# Substitutions in a minibinder against a DUF2267 domain-containing protein

The target is a DUF2267 domain-containing protein from Nitrobacteraceae.

Target sequence: MDELIERLADKAGLEKAVAGKSVGIILGFLRNEGPQEPVQALIDTIPGAEAAIESANESRGGLGRLMGASLMGGGVMAMGARLMGLGLGMGDIKKLAHELFHIGREKIGADRMQTIIAETPGLRQFT

Starting binder sequence: MKEKIIKEAKKILEKIEDKAEAFAKLGSLAVKEYPEHAEEFQELFFSAMRKGQSFKEYLEKFEKIIKND

A model of the two together, with the target as the first chain:
């Protein structure tokens, strides 16, 4: 988890605490909206990912509950809103997404990562 | 049906001060009701946040997408 946070923070120009919260938000989004098997495989390769997701859920409020019920790409807008609430611009979010996709290819392979990108509503616009 | 969604959108914008949360909630509502326009609402959201659009400008574009359905 610390290596992942450092890579993301460095690539996006973020403080470690902000990058850590961002990872929790993104992984929580993927777990809720993405294909279960490859997303869980990704989460399993990242020590502390479940704790980060849980921490992000505790701070989300009513918007997070709506995201959990929202399908067909509504959740990606809520994820974006949470990240922007942390101070991220659109450019920062794209950098995070690109680096996370790169790390995912390293951890679970290109085929599984592509499945996540293809089957998670709204994620393609960050490719 | 379109009038009901527009009224709901206006209530959301009056209730929520944070632009990111308000725009995301409107987008989620719109995608649920008009899944055939999901890409348009996603594009509206990210464009609005990038440009810093006002609630008024966002609502006008939101209504235009719905009324063109």
């Amino acid at each position: 988890m610390d290596e992942l946070i450092e890579r993301l923070a460095d690539k996006a120009g973020l403080e470690k605490a902000v990058a850590g919260k961002s990872v929790g938000i993104i992984l929580g989004f993927l777990r809720n909206e993405g294909p279960q098997e490859p997303v869980q495989a990704l989460i399993d390769t990242i020590p502390g990912a479940e704790a980060a997701i849980e921490s992000a859920n505790e701070s989300r409020g009513g918007l997070g509950r709506l995201m959990g019920a929202s399908l067909m790409g509504g959740g990606v807008m809520a994820m974006g809103a949470r990240l922007m609430g942390l101070g991220l611009g659109m450019g920062d979010i794209k950098k995070l997404a690109h680096e996370l996709f790169h790390i995912g290819r390293e951890k679970i392979g290109a085929d599984r990562m592509q499945t996540i990108i293809a089957e998670t509503p709204g994620l393609r616009q960050f490719t | 049906m379109k009038e009901k969604i527009i009224k709901e959108a206006k209530k959301i914008l009056e209730k929520i001060e944070d632009k990111a949360e308000a725009f995301a909630k409107l987008g989620s509502l719109a995608v649920k009701e008009y899944p055939e326009h999901a890409e348009e609402f996603q594009e509206l959201f990210f464009s609005a946040m990038r440009k810093g659009q006002s609630f008024k400008e966002y609502l006008e574009k939101f209504e235009k997408i719905i009324k063109n359905d």

All structures and changes in binding described here are computed predictions, not experimental observations.

## 1. F45Y

F45Y, in the binder's third helix, is predicted to diminish binding. It adds a polar hydroxyl to an aromatic ring, but neither this variant nor the starting design settles into a reliable position on the target, so contacts cannot explain the decline. The starting design remains the running best.

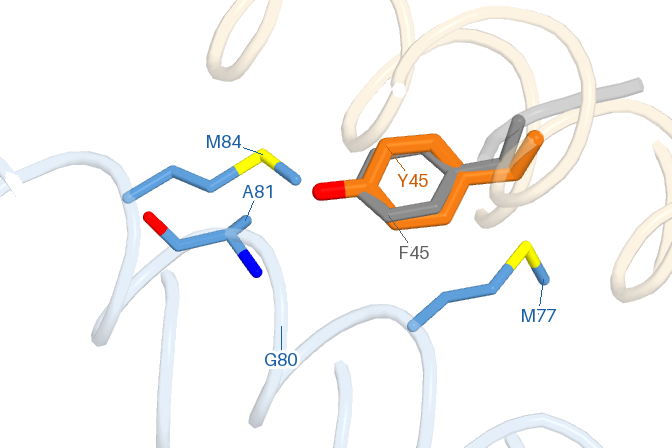
F45Y near target Met77, Gly80, Ala81 and Met84, with the old side chain in gray, the new one in orange and target residues in blue. The close-ups each come from a single predicted structure, whose polar contacts are dashed; the discussion ignores those that don't recur across predictions.

## 2. F45M/M49E

With F45M/M49E, predicted affinity is lower. The pair removes a ring from the third helix and turns a nearby hydrophobic side chain into an acid. Placement on the target is still uncertain, and the two effects cannot be separated. Neither substitution is kept.

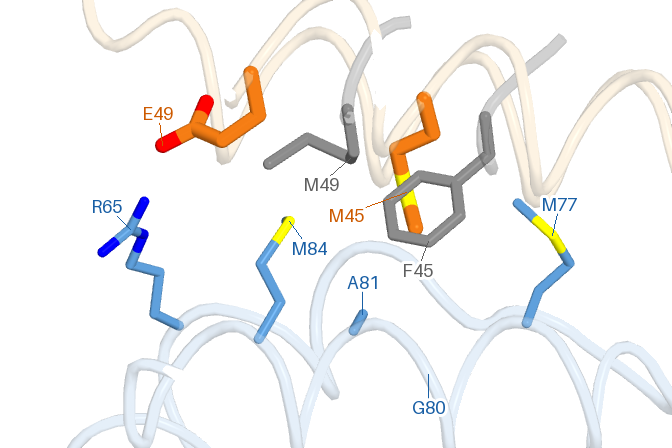
F45M/M49E with target Arg65, Met77, Gly80, Ala81 and Met84.

## 3. R50E

The predicted effect of R50E is positive, and the binder now takes up a well-defined position. Its new Glu50, in the third helix, forms a salt bridge with target Lys94 and rests against target Met90. Arginine would bring a like charge toward that lysine, so the reversal plausibly turns repulsion into attraction. This variant becomes the running best.

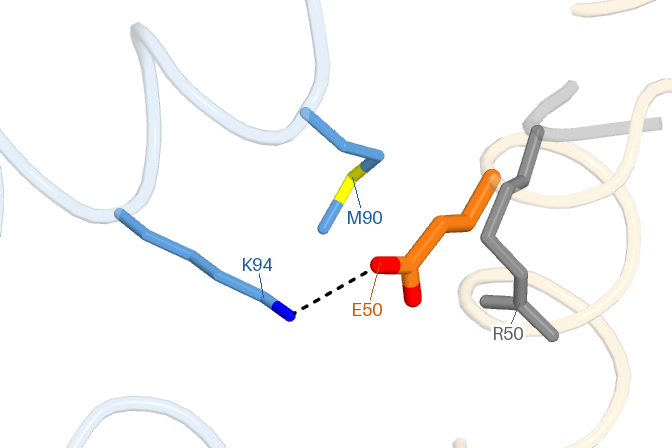
R50E with target Met90 and Lys94.

## 4. I12V

I12V leaves predicted affinity essentially unchanged. It trims one carbon from a side chain in the binder's first helix that makes no lasting contact with the target in either form. Ile12 stays.

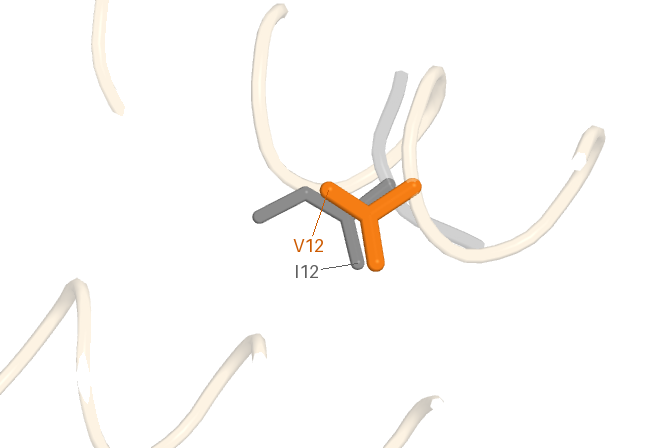
I12V, with no target residue close enough to draw.

## 5. S28I/Q42N

S28I/Q42N is predicted to boost binding. In the binder's second helix, Ser28 hydrogen-bonds to the backbone of target Gly74, whereas Ile28 lies against Gly74 and Ala78. In the third helix, the shorter Asn42 preserves glutamine's hydrogen bond to the target's Gly73 backbone and its contact with Val76, and also meets Gly122. Binder Val31 and Phe46 gain contacts with target Gly74 and Met84, respectively.

Glycine and alanine leave room for a partner's hydrophobic side chain, so closer packing may outweigh the lost hydrogen bond. Neither substitution can be credited alone, and both enter the running best.

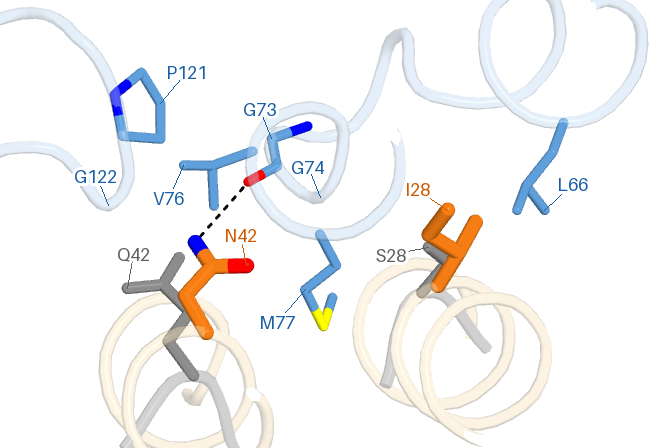
S28I/Q42N with target residues including Gly73, Gly74, Val76, Met77 and Gly122.

## 6. K7E

For K7E, the predicted effect is neutral. This charge reversal in the first helix gives the binder no partner on the target. Elsewhere, binder Ile28 picks up target Leu71 while binder Val31 lets go of target Met72, with no evident net benefit. The substitution is not retained.

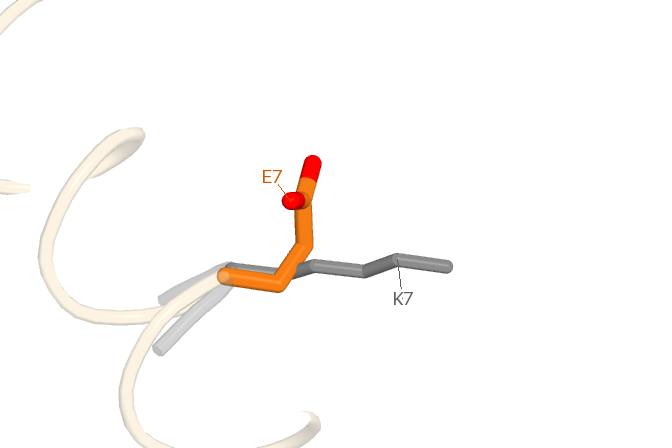
K7E, with no target residue within drawing range.

## 7. A20L

Predicted affinity is far lower with A20L. Ala20, in the binder's second helix, fits against target Ala81 and Met84; with leucine there, the complex no longer has a dependable arrangement. The likely reason is that the site accommodates a methyl group but little more, even if the extra bulk is hydrophobic. Ala20 stays.

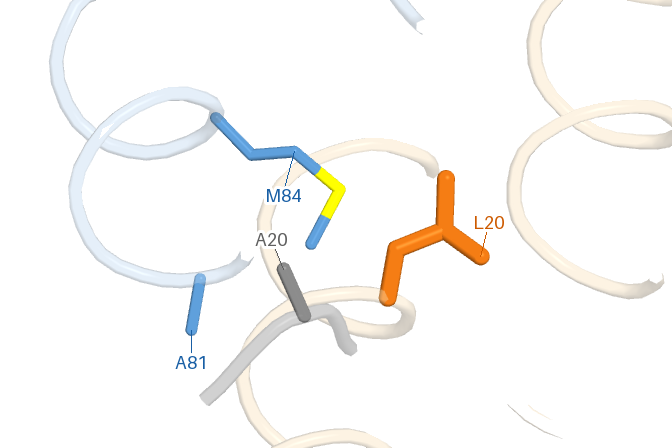
A20L with target Ala81 and Met84.

## 8. N42W/E43L

N42W/E43L is predicted to diminish binding sharply. In the running best, binder Asn42 hydrogen-bonds to the target's Gly73 backbone between Val76 and Gly122, and binder Glu43 leans on target Gln125. After both become larger or more hydrophobic, the model cannot place the binder with confidence. Tryptophan may crowd the asparagine's site, though leucine could also contribute. The pair is discarded.

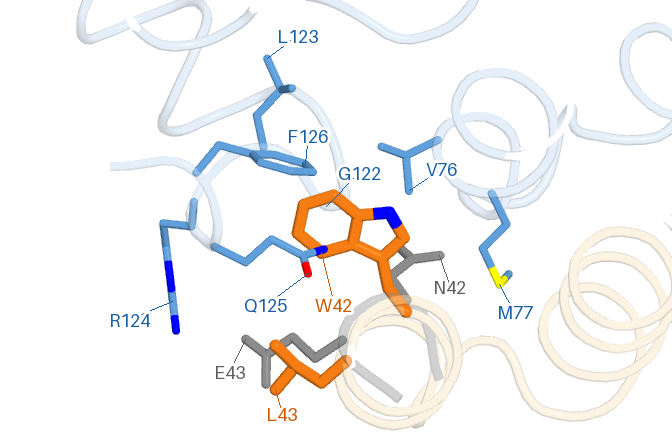
N42W/E43L laid onto the earlier design's pose, with target Val76, Met77 and Gly122 through Phe126.

## 9. E17P/L44I

E17P/L44I makes no appreciable difference to predicted affinity. Binder position 17 lies in a loop and position 44 in the third helix, and neither engages the target before or after. Binder Glu21 and Ile28 gain contacts with target Gly62 and Leu71, while binder Val31 and Phe45 lose theirs with target Met72 and Ala81. The running best is unchanged.

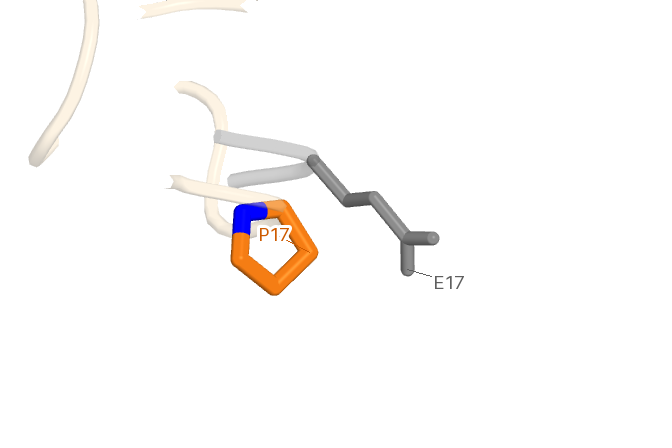
E17P, with no target residue near enough to show.

## 10. E17P/A48S

Predicted affinity is higher with E17P/A48S. Neither the loop proline nor the third-helix serine holds a contact with the target, and binder Val31 loses target Met72, so contacts do not explain the gain. Proline can stiffen a loop, but it brought no net benefit alongside L44I, and its share here is uncertain. Both substitutions are carried forward.

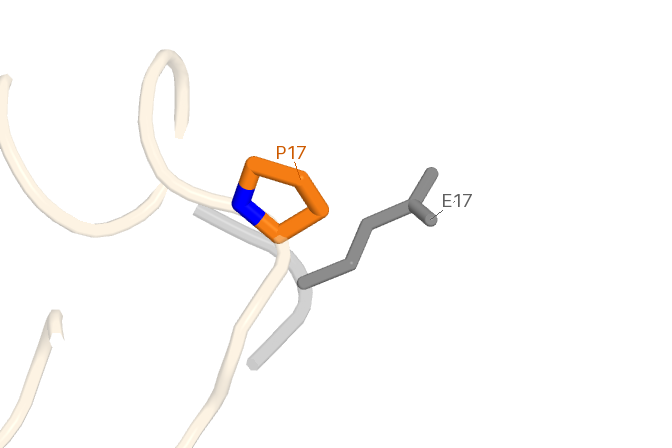
E17P, with no target residue close enough to appear.

## 11. F41L

F41L has a negative predicted effect. In the binder's third helix, both phenylalanine and leucine only graze target Met77, but with leucine, binder Phe45 loses contact with target Gly80. The ring at position 41 may therefore help indirectly, by supporting a neighbor one turn along the helix. Phe41 is kept.

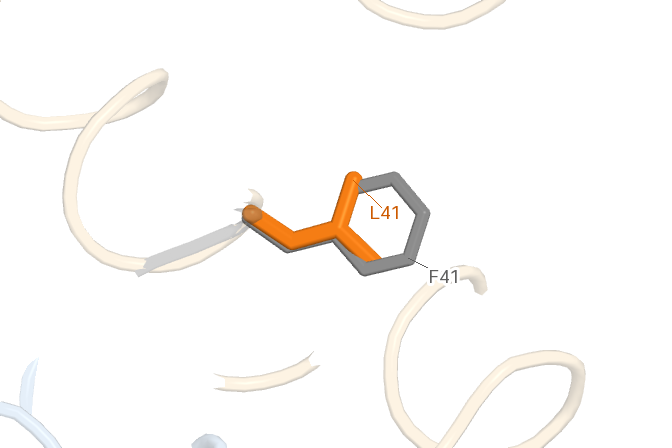
F41L, with no target residue close enough to draw.

## 12. V31K

V31K is predicted to diminish binding. Val31, in the binder's second helix, sits against target Gly73 and Gly74. Lysine contacts target Met77 instead, and binder Asn42 loses its hydrogen bond to the Gly73 backbone. A long, charged side chain appears to fit this glycine-rich turn less well than a compact, nonpolar one. The running best keeps Val31.

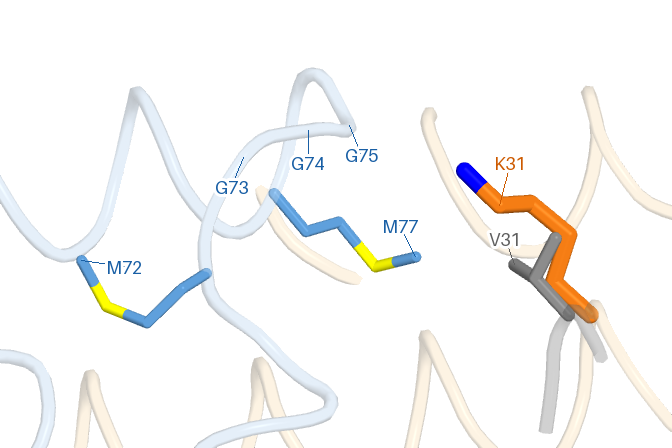
V31K with target Met72, Gly73, Gly74, Gly75 and Met77.

## 13. L13E

L13E is predicted to boost binding. Neither leucine nor glutamate at this position in the binder's first helix makes a persistent contact with the target. The gain might reflect the binder's own fold or overall charge, but the interface offers no explanation. Glu13 joins the running best.

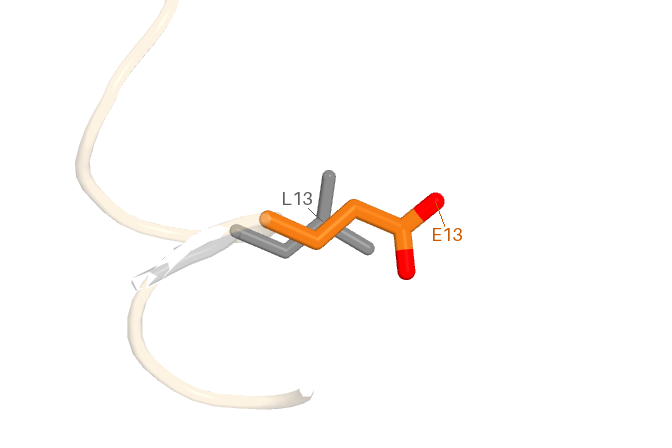
L13E, with no target residue within drawing range.

## 14. E63L

The predicted effect of E63L is strongly negative. This position in the binder's fourth helix does not engage the target with either side chain, so contacts leave the drop unexplained. Glutamate may serve some role within the binder that an uncharged leucine cannot. The substitution is dropped.

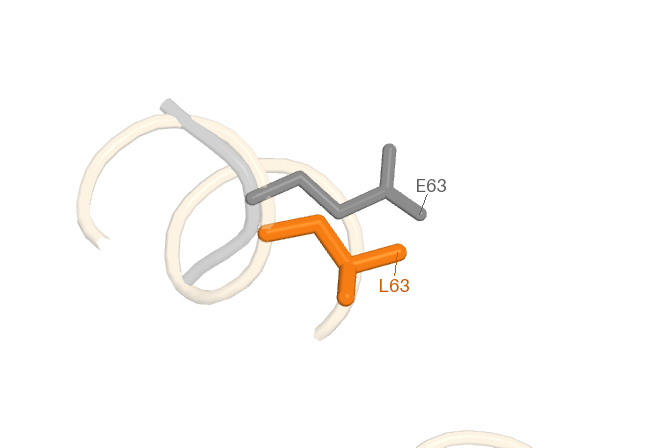
E63L, with no target residue near enough to show.

## 15. A20V/K32A

With A20V/K32A, both in the binder's second helix, predicted affinity is much lower. Val20 still touches target Ala81 and Met84, while Ala32 gives up lysine's marginal contact with target Met72. Binder Phe45 separates from target Gly80 and Ala81, and binder Lys25 from target Leu63, although binder Ile28 and Phe46 gain target Met77.

Valine may act as a wedge that shifts the surrounding packing. That would agree with A20L, but a contribution from K32A cannot be excluded. Neither is kept.

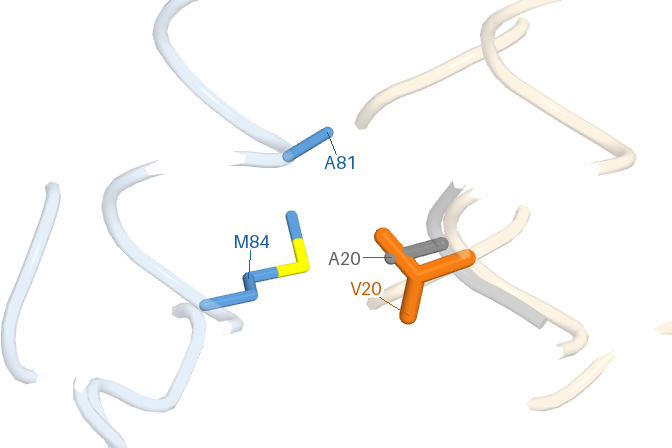
A20V with target Ala81 and Met84.

## 16. N42A/F46V

N42A/F46V is predicted to diminish binding greatly. Ala42 cannot make asparagine's hydrogen bond to target Gly73 and only brushes its surroundings. Binder Phe46 spans target Val76, Gly80, Met84, Met90, Gln125 and Phe126, whereas valine reaches only Met90, Gln125 and Phe126. Binder Phe45 also loses target Ala81 and Met84.

Binder Glu39 gains contact with target Arg124 and a hydrogen bond to Gln125, and binder Met49 reaches target Met90. These additions apparently cannot offset an underfilled hydrophobic site and the missing backbone bond, whose separate costs are unknown. The running best stands.

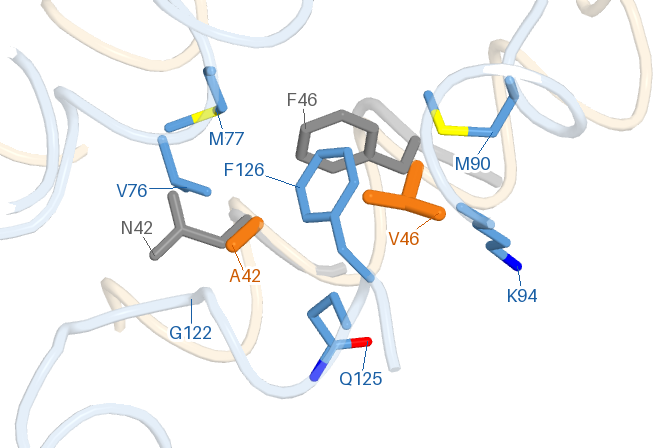
N42A/F46V with target residues including Val76, Met90, Gly122, Gln125 and Phe126.

## 17. E14K

Predicted affinity holds about level with E14K. As at position 7, this charge reversal falls on a first-helix residue of the binder that has no steady partner on the target. Glu14 remains.

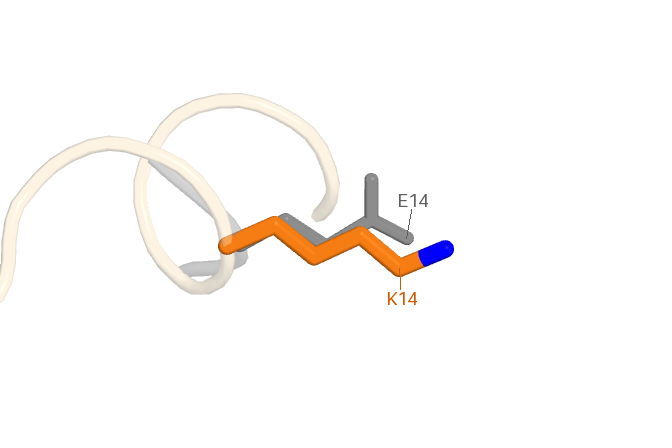
E14K, with no target residue close enough to appear.

## 18. E8A/S54T

E8A/S54T has a positive predicted effect. Binder position 8, in the first helix, and position 54, in a loop, stay clear of lasting target contacts. Alanine favors helices and could steady the fold, but contacts do not account for the improvement, and threonine may matter too. This variant becomes the running best.

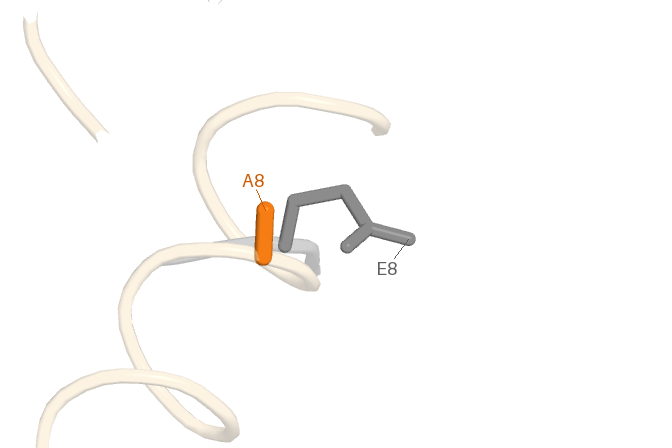
E8A, with no target residue close enough to draw.

## 19. I28E/N42Y

I28E/N42Y gives a far lower predicted affinity. Binder Ile28 nestles among target Leu71, Gly74, Met77 and Ala78, a nonpolar patch that glutamate only skims. Tyr42 contacts target Val76, Met77, Pro121, Gly122 and Gln125, but lacks the hydrogen bond to Gly73. Binder Glu21 also loses target Gly62 and Leu63, and binder Lys25 loses target Leu66.

A charge on a hydrophobic surface and a bulky ring in place of a small amide could each be responsible. Both substitutions are discarded.

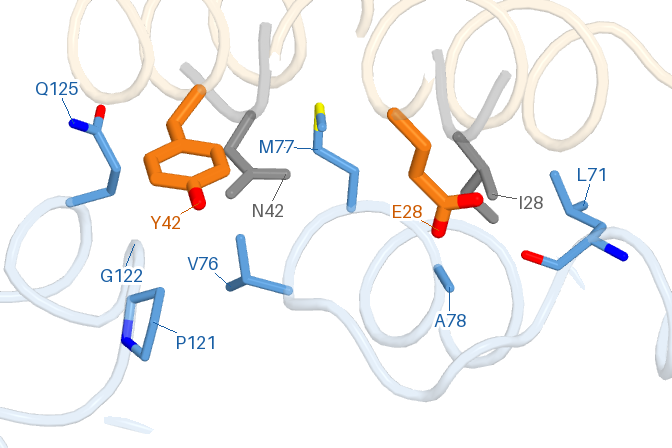
I28E/N42Y with target residues including Leu71, Val76, Met77, Ala78, Pro121 and Gln125.

## What the target wants from a binder

The best design overall is variant 18, which carries E8A/L13E/E17P/S28I/Q42N/A48S/R50E/S54T. Its predicted affinity is far higher than that of the starting design, and its interface is modelled with confidence.

Final binder sequence: MKEKIIKAAKKIEEKIPDKAEAFAKLGILAVKEYPEHAEEFNELFFSSMEKGQTFKEYLEKFEKIIKND

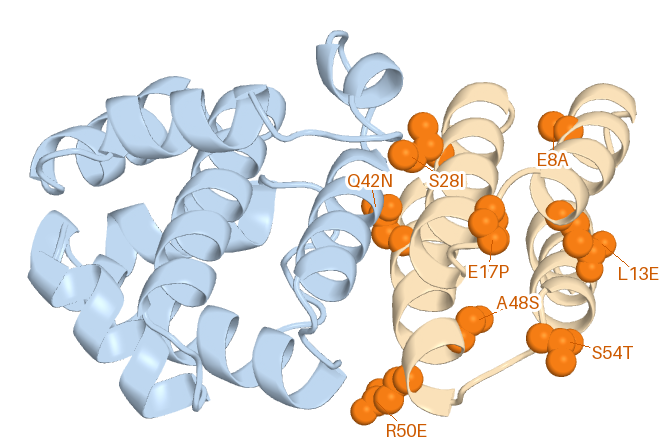
The final complex, with the target in pale blue, the binder in pale orange and side chains that differ from the start as orange spheres.

The predictions favor a hydrophobic face, built from the binder's second and third helices, against the target helix bearing Met77, Gly80, Ala81 and Met84. Large rings suit binder positions 45 and 46, with Phe41 apparently supporting them and Met49 covering target Met84. Small side chains sit where the fit seems tight, at binder Ala20 and Ala24, while branched nonpolar Ile28 and Val31 cover the region around target Gly74.

Around this core, the favored polar groups have specific partners. Binder Glu50 pairs with target Lys94, the clearest single gain at the interface, and a small amide at position 42 bonds to the target's Gly73 backbone. The final model also has binder Lys25 hydrogen-bonded to the backbone of target Gly62, and binder Glu39 engaging the Gly122 backbone and Arg124, though neither position was varied.

The predictions argue against extra bulk at binder position 20, lysine at 31, arginine at 50 and replacing Phe41 or Phe45. With less certainty, because the substitutions came in pairs, they disfavor an acid at 28, a large ring or alanine at 42, and a small side chain at 46. Positions away from the target also need care: the predictions favor glutamate over leucine at both 13 and 63, for reasons the contacts do not reveal.